Interviewer: The target is the retrovirus-related Pol polyprotein from transposon TNT 1-94 of Benincaseae, possibly just one domain: MVTTKFEIERFNGGGDFTLWAKRIQAILSSQNALKDIQDPKNLPATMNEVDKQSMEETTYEILILNITDNVLRQVINENTTYEICEKLTALYDKKDLPSKLYMREKLFSFKMNQSKTLNENLDEFKKLTNEFNQLGEKLRAESEAAIFINSLHDTYKEVKSTLKYGRESVLVDVVITALKSKELELQLEEKNA

The starting design is a 94-residue minibinder: SKEFDRRFARLKKRIVEVLERLIPKVKNEELRLNLKVLLKLLKNENLRAKVVARIALGFGERVFEKFPPEKVPEEEREEYEEVQRLMEELKAIQ

Modelled complex:
Amino acid sequence: MVTTKFEIERFNGGGDFTLWAKRIQAILSSQNALKDIQDPKNLPATMNEVDKQSMEETTYEILILNITDNVLRQVINENTTYEICEKLTALYDKKDLPSKLYMREKLFSFKMNQSKTLNENLDEFKKLTNEFNQLGEKLRAESEAAIFINSLHDTYKEVKSTLKYGRESVLVDVVITALKSKELELQLEEKNA
Amino acid sequence: SKEFDRRFARLKKRIVEVLERLIPKVKNEELRLNLKVLLKLLKNENLRAKVVARIALGFGERVFEKFPPEKVPEEEREEYEEVQRLMEELKAIQ
Repeated sequence: MVTTKFEIERFNGGGDFTLWAKRIQAILSSQNALKDIQDPKNLPATMNEVDKQSMEETTYEILILNITDNVLRQVINENTTYEICEKLTALYDKKDLPSKLYMREKLFSFKMNQSKTLNENLDEFKKLTNEFNQLGEKLRAESEAAIFINSLHDTYKEVKSTLKYGRESVLVDVVITALKSKELELQLEEKNA
Repeated sequence: SKEFDRRFARLKKRIVEVLERLIPKVKNEELRLNLKVLLKLLKNENLRAKVVARIALGFGERVFEKFPPEKVPEEEREEYEEVQRLMEELKAIQ
């Protein structure tokens, strides 16, 4: 067992937990112990008790050596390494429910800014959908289109009504095409004035 | 080895007895919590004695470094020094 050679920087509770967790997973993988911090039902049924105990002891030591004493105090009452890892994730993983709810609220409340061009509004919308997806939430294409249609400024009220209450699902590309056609229509109306 | 496990069990029993008497008397909250962690580590029955000893010695060394006996209130000091001495005996058999 080569535990002392993997003590680079201990997790103190305030650093990048995701990065630290990935380093721990890499260390555990190199020791053939990564399965010990996964759901116990994923362990091979044929694994004997001596091997399970050896793996648990290896993993426990690696975890304890790579957290500071203030973090150790938070997890000392957990009985297994799997439970320790779940507790650490619950305490320190910042991909939590409030962050997801904030991003969801921001995306679903998006409205076009009339002082910006169609392309500028589209770029802003795509930025928000990308940020939403980066939190591990997958946005369906139909849902993306529905959110975008709902964001349309009153200038596009006719297009919004047609697309929103049409009988067929639409995608964002169809919405953009309809909006560009409407802009041309409005420009022609100005010229005939 | 079996000899190490036997010596560990004797030292652990003595350390645990002193810690159980000492912890309720400790006024400094951080030190009291650290001694509770040391007690919990030593009482872990799910790990081999050699692993428990290695982890408990590392943790204990950091506690005594941060809280030297001369900085602990006089009424706690004798038992605290006893824990330290017993931990040094444990280190010596490793």

What is the site like?

Designer: It is mostly helical. The target offers acidic Glu56, Glu57, Glu61 and Asp69, basic Arg10 and Arg73, and nonpolar surface at Tyr60, Ile64, Leu65, Leu72 and Ile76. Every structure and outcome here is a prediction, with no binding measurement behind it. Mutations are always in the binder, and the partners they touch belong to the target.

Interviewer: In helix 2, Asn34 hydrogen-bonds to Arg73 and Leu41 rests on Ile76. What does Asn34Asp/Leu41His do?

Designer: Predicted affinity is lower. Asp34 forms a salt bridge with Arg73 and His41 meets Leu72, but the binder's Lys66 ends up near Arg73, where repulsion may offset the gain.

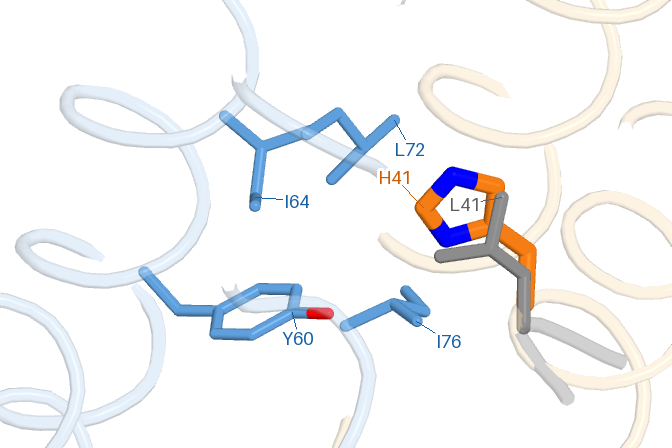
Leu41His near Tyr60, Ile64, Leu72 and Ile76, with the old side chain gray, the new one orange and target residues blue. Only one of the repeated predictions is pictured each time, with dashes for its possible hydrogen bonds; a bond that most other predictions lack is treated as absent in the text.

Interviewer: And Leu41Arg/Asn46Glu? Asn46, in the loop, bonds through its backbone to Gln53.

Designer: The modelled interface deteriorates sharply, leaving no reliable pose. Glu46 might be repelled by the acidic helix, though Arg41 could equally be responsible.

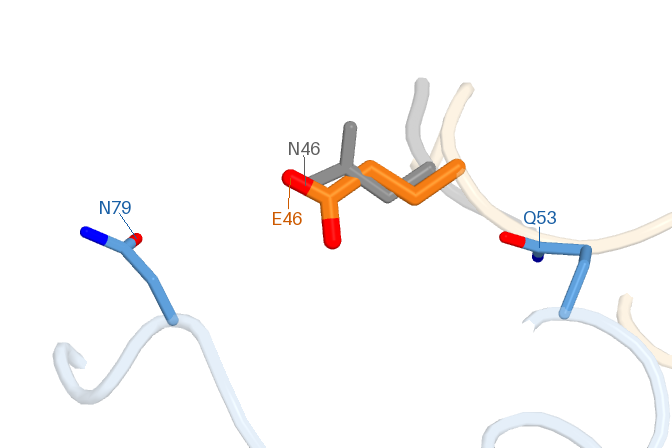
Asn46Glu with the target's Gln53 and Asn79.

Interviewer: Loop residue Leu47 lies against Glu57 and Tyr60, while Arg62 in helix 3 pairs with Asp69 near Arg10. What about Leu47Ala/Arg62Gln?

Designer: It is far inferior by the score, and its placement is uncertain. Giving up packing and a salt bridge together probably costs too much.

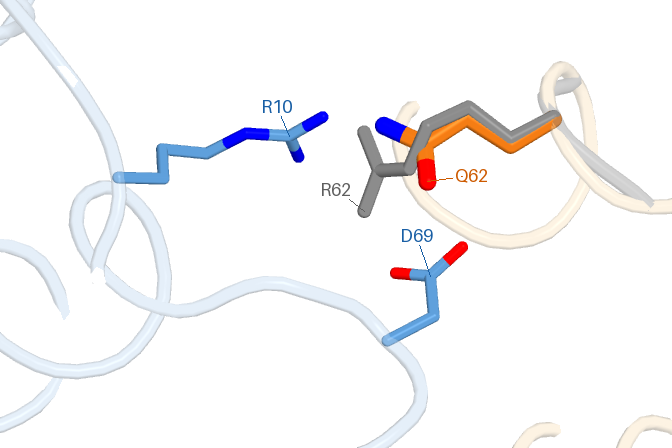
Arg62Gln, overlaid on the earlier pose, with Arg10 and Asp69.

Interviewer: Glu30 in helix 2 only grazes Arg73. How does Glu30Asp fare?

Designer: Predicted affinity is essentially unchanged, so the baseline stays. Asp30 gains a salt bridge to Arg73, but exposed ion pairs often add little.

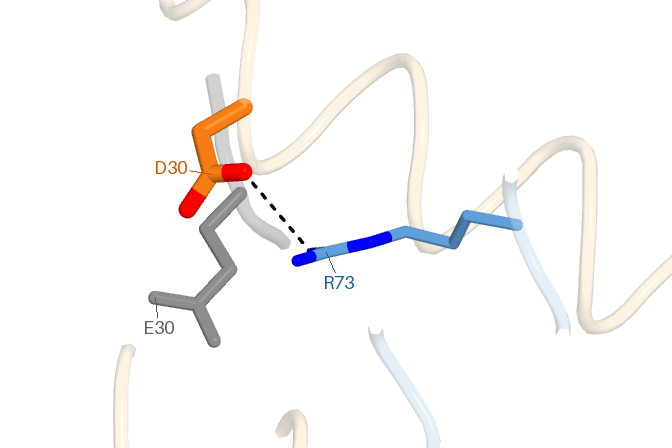
Glu30Asp beside Arg73.

Interviewer: Phe59 in helix 3 sits against Asp69 and Leu72. What comes of Phe59Leu?

Designer: It is predicted to strengthen binding and becomes the baseline. Leu59 contacts Ile64 and Leu72, suggesting a better fit to this nonpolar patch. The binder's Leu33, Asn34 and Val51 gain packing, while Leu41 leaves Ile76.

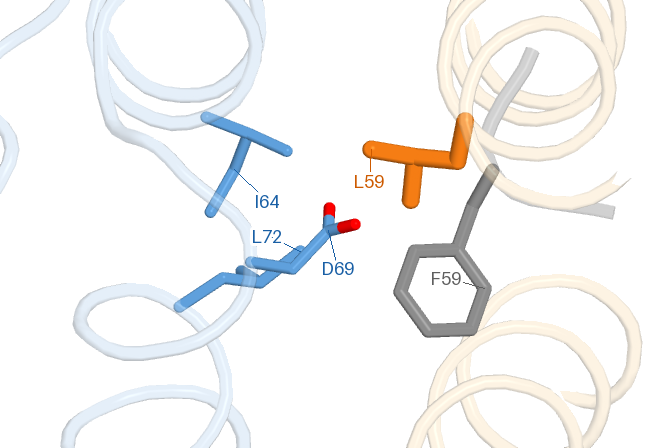
Phe59Leu among Ile64, Asp69 and Leu72.

Interviewer: Take Glu30Arg/Leu47Phe, changing the residue skimming Arg73 and the one on Glu57 and Tyr60.

Designer: This mutant is inferior by the score. The binder docks differently, with Arg30 at Glu56 and Asn79, and Phe47 on Phe6, Ile8 and Leu65. Those contacts apparently cannot replace the previous arrangement.

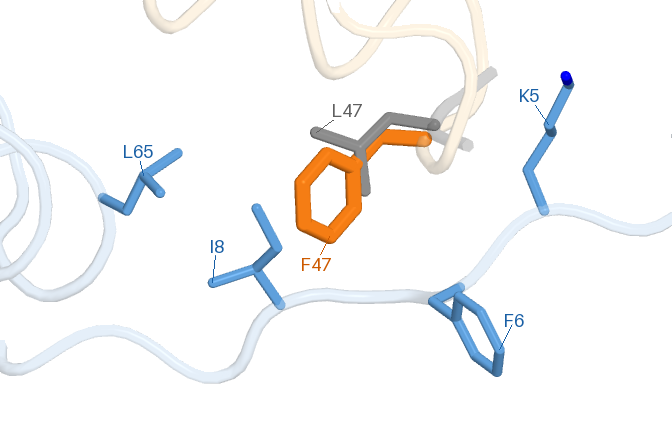
Leu47Phe near Phe6, Ile8 and Leu65, with the old binder overlaid on the new pose.

Interviewer: What about Leu47Ala/Leu59Met, replacing the leucines on Glu57 and Tyr60, and on Ile64 and Leu72?

Designer: Predicted affinity is much lower. The pose shifts, putting Ala47 against Tyr60 and Glu61, and Met59 against Asp69. Leaving the nonpolar patch and shrinking the loop residue may both contribute.

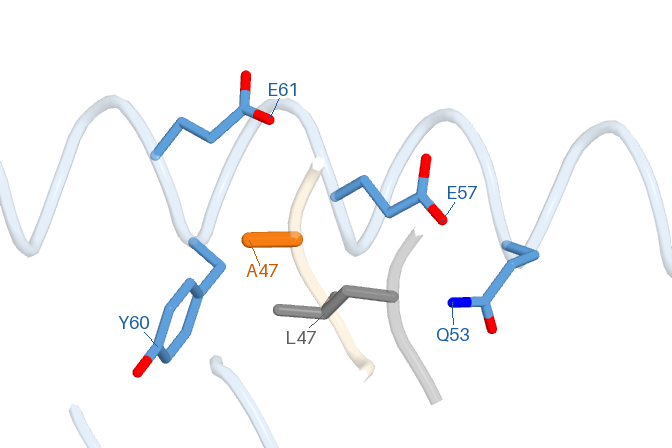
Leu47Ala with Gln53, Glu57, Tyr60 and Glu61.

Interviewer: In helix 3, Ile55 covers Tyr60, Glu61 and Ile64. Arg62 pairs with Asp69 and bonds to the backbone of Leu65 and Ile67. And Ile55Val/Arg62Lys?

Designer: It is predicted to weaken binding greatly, with no dependable pose. Both look conservative, but valine fills less space and lysine cannot reproduce arginine's spread of hydrogen bonds. Either could matter.

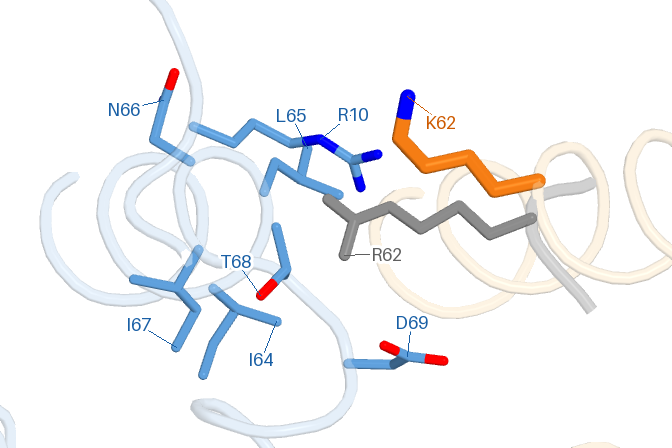
Arg62Lys near Arg10, Leu65, Ile67 and Asp69.

Interviewer: Leu41 now just brushes Tyr60, and loop residue Arg48 holds Glu57 by a salt bridge and a backbone hydrogen bond. What does Leu41Phe/Arg48Tyr give?

Designer: A far poorer modelled interface, without a trustworthy pose. Tyrosine cannot supply that charge, although phenylalanine's bulk may also interfere.

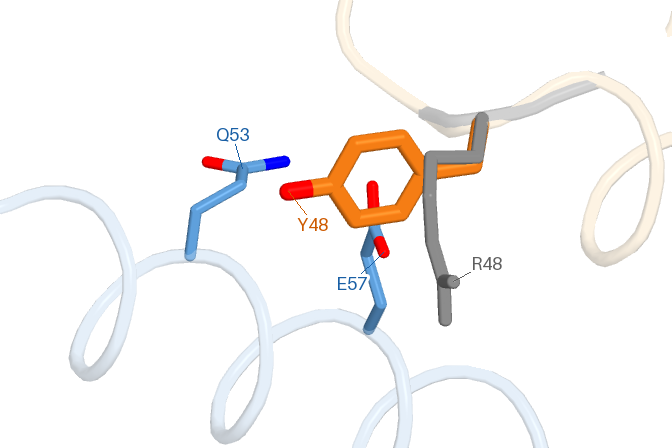
Arg48Tyr, overlaid on the earlier pose, with Gln53 and Glu57.

Interviewer: Val18 in helix 1 has no lasting target contact. How about Val18Ala/Leu41His, again changing the leucine beside Tyr60?

Designer: The modelled interface improves, and both mutations carry forward. His41 hydrogen-bonds to Tyr60 and packs against it and Ile64, while the binder's Lys40 reaches the backbone of Ile76 and Glu78. Ala18 makes no steady contact, but could act through the fold. Histidine appeared in a losing mutant earlier, so its value may depend on context.

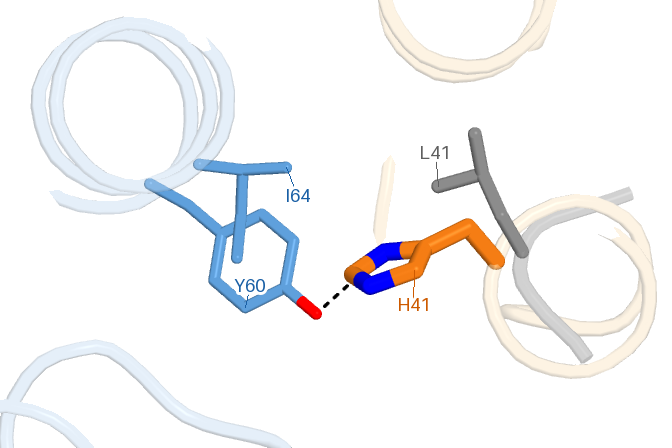
Leu41His with Tyr60 and Ile64.

Interviewer: Leu33 in helix 2 leans on Arg73, and Leu47 still lies on Glu57 and Tyr60. What follows from Leu33Phe/Leu47Arg?

Designer: Predicted affinity is higher, making this the baseline. Phe33 spans Leu72 and Arg73. Arg47 keeps the packing while adding a salt bridge to Glu56 and a hydrogen bond to Asn79's backbone, so a long, positive side chain seems suitable. The binder's Glu29 also pairs with Arg73, and Lys40 bonds to Asn79. Neither mutation can take sole credit.

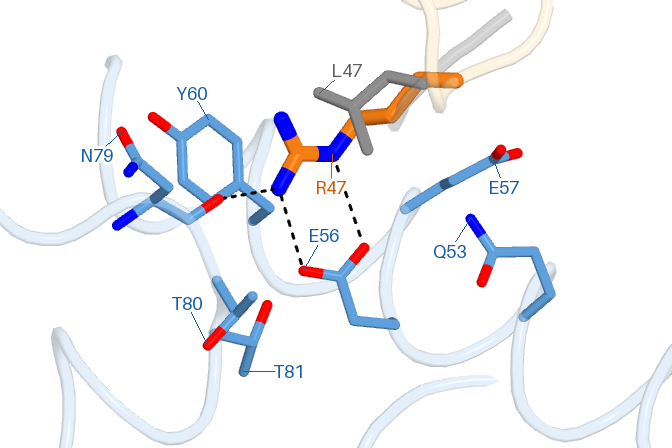
Leu47Arg with Glu56, Glu57, Tyr60 and Asn79.

Interviewer: Lys40 in helix 2 bonds to Ile76, Glu78 and Asn79, and Arg54 in helix 3 pairs with Glu61. What of Lys40Ile/Arg54Glu?

Designer: The modelled interface deteriorates badly, and no pose is convincing. Isoleucine cannot make those bonds, and Glu54 would face a like charge.

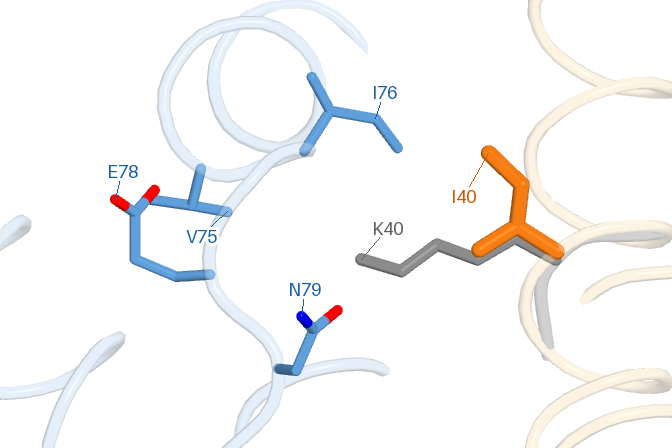
Lys40Ile, overlaid on the earlier pose, with Ile76, Glu78 and Asn79.

Interviewer: Phe33Glu/Arg48His changes the ring on Leu72 and Arg73, plus Glu57's salt-bridge partner. How does it do?

Designer: By the score, it is far inferior. Glu33 hardly reaches Arg73. His48 hydrogen-bonds to Glu57 without a salt bridge, and Lys40 releases Glu78 and Asn79. Lost packing and lost charge plausibly add up.

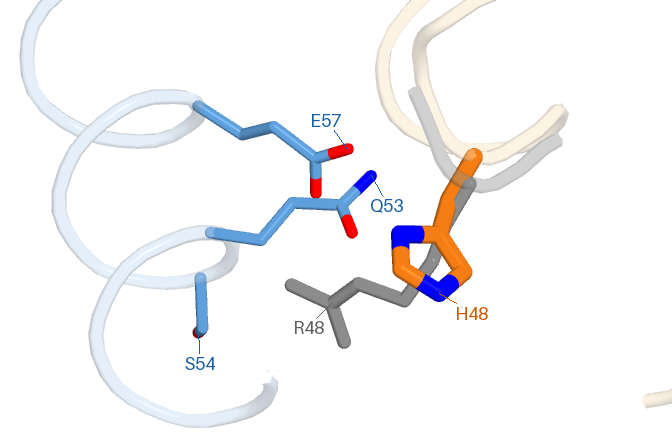
Arg48His with Gln53, Ser54 and Glu57.

Interviewer: Arg48 holds Glu57, while Arg62 now lies against Arg10 and bonds to the backbone of Ile64 and Ile67. And Arg48Tyr/Arg62Trp?

Designer: Predicted affinity is far lower, with the docking unresolved. Aromatic rings probably cannot replace these arginines' polar contacts.

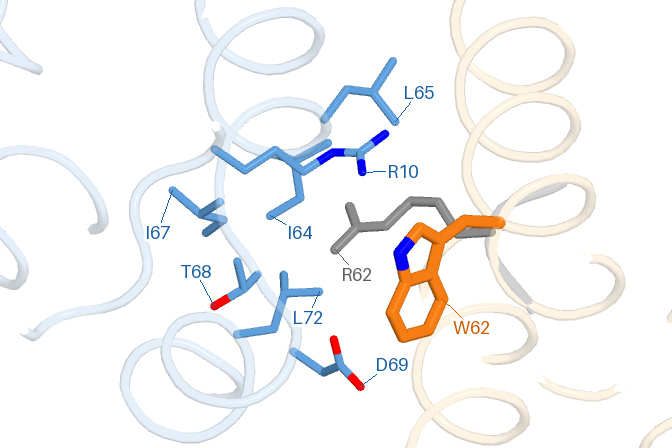
Arg62Trp, overlaid on the earlier pose, near Arg10, Ile64 and Ile67.

Interviewer: In helix 2, Glu29 pairs with Arg73 and Phe33 covers Leu72 and Arg73. What does Glu29Gln/Phe33Leu do?

Designer: It is predicted to weaken binding. Gln29 has no steady partner, and Leu33 touches only Arg73. The binder's Asn34 and Val37 regain contacts, apparently too little to compensate.

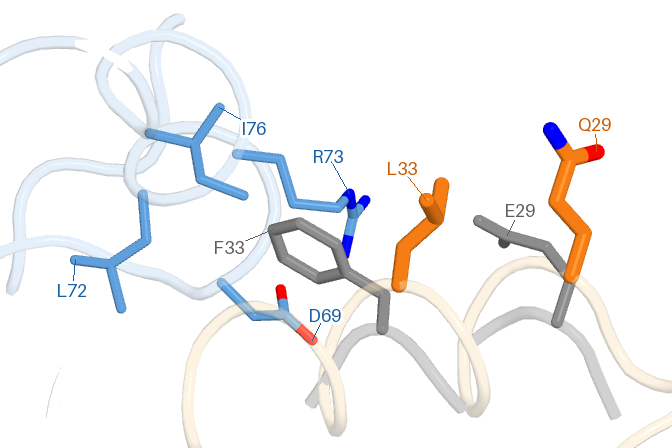
Phe33Leu and Glu29Gln near Leu72 and Arg73.

Interviewer: Arg54 both packs against Glu61 and forms a salt bridge with it. What about Arg54Leu?

Designer: The modelled interface deteriorates steeply. Leu54 still touches Glu61, but the salt bridge disappears, and the binder's Phe33 and Lys40 lose contacts too. This lone mutation suggests that the charge helps seat the whole binder.

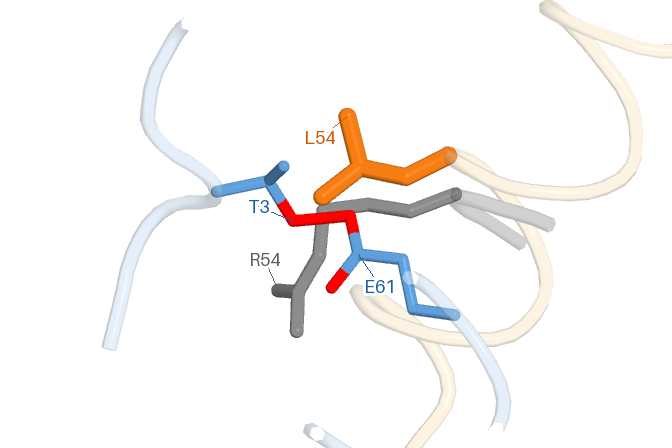
Arg54Leu with Thr3 and Glu61.

Interviewer: Which design is best overall?

Designer: The one carrying Val18Ala/Leu33Phe/Leu41His/Leu47Arg/Phe59Leu, with a confidently modelled interface and far higher predicted affinity than the start: SKEFDRRFARLKKRIVEALERLIPKVKNEELRFNLKVLLKHLKNENRRAKVVARIALGLGERVFEKFPPEKVPEEEREEYEEVQRLMEELKAIQ

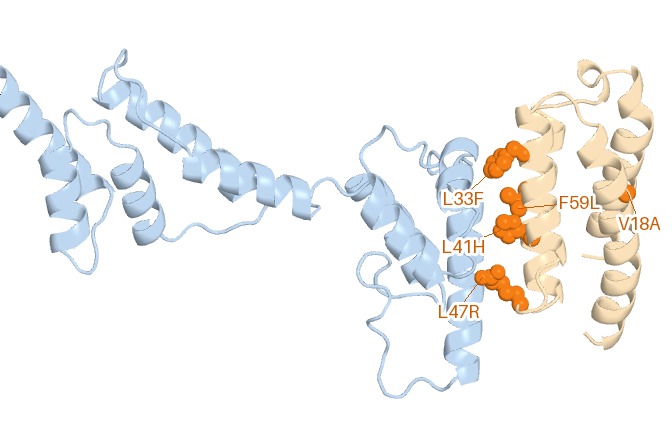
The final complex, with the target pale blue, the binder pale orange and side chains that differ from the start as orange spheres.

Interviewer: What does this target want from a binder?

Designer: The predictions favor arginines at binder positions 47, 48 and 54, facing the target's Glu56, Glu57 and Glu61. They favor Arg62 and Lys40 for hydrogen bonds to the target's backbone, and Glu29 opposite Arg73. Packing comes from Phe33 on Leu72 and Arg73, Ile55 and hydrogen-bonding His41 on Tyr60, and Leu59 near Ile64 and Leu65.

The clearest single-mutation evidence supports leucine over phenylalanine at 59 and arginine over leucine at 54; the other preferences rest on paired changes. The predictions argue against removing those positive charges, placing acids opposite the acidic helix, shrinking position 47 to alanine, or assuming an extra salt bridge always helps.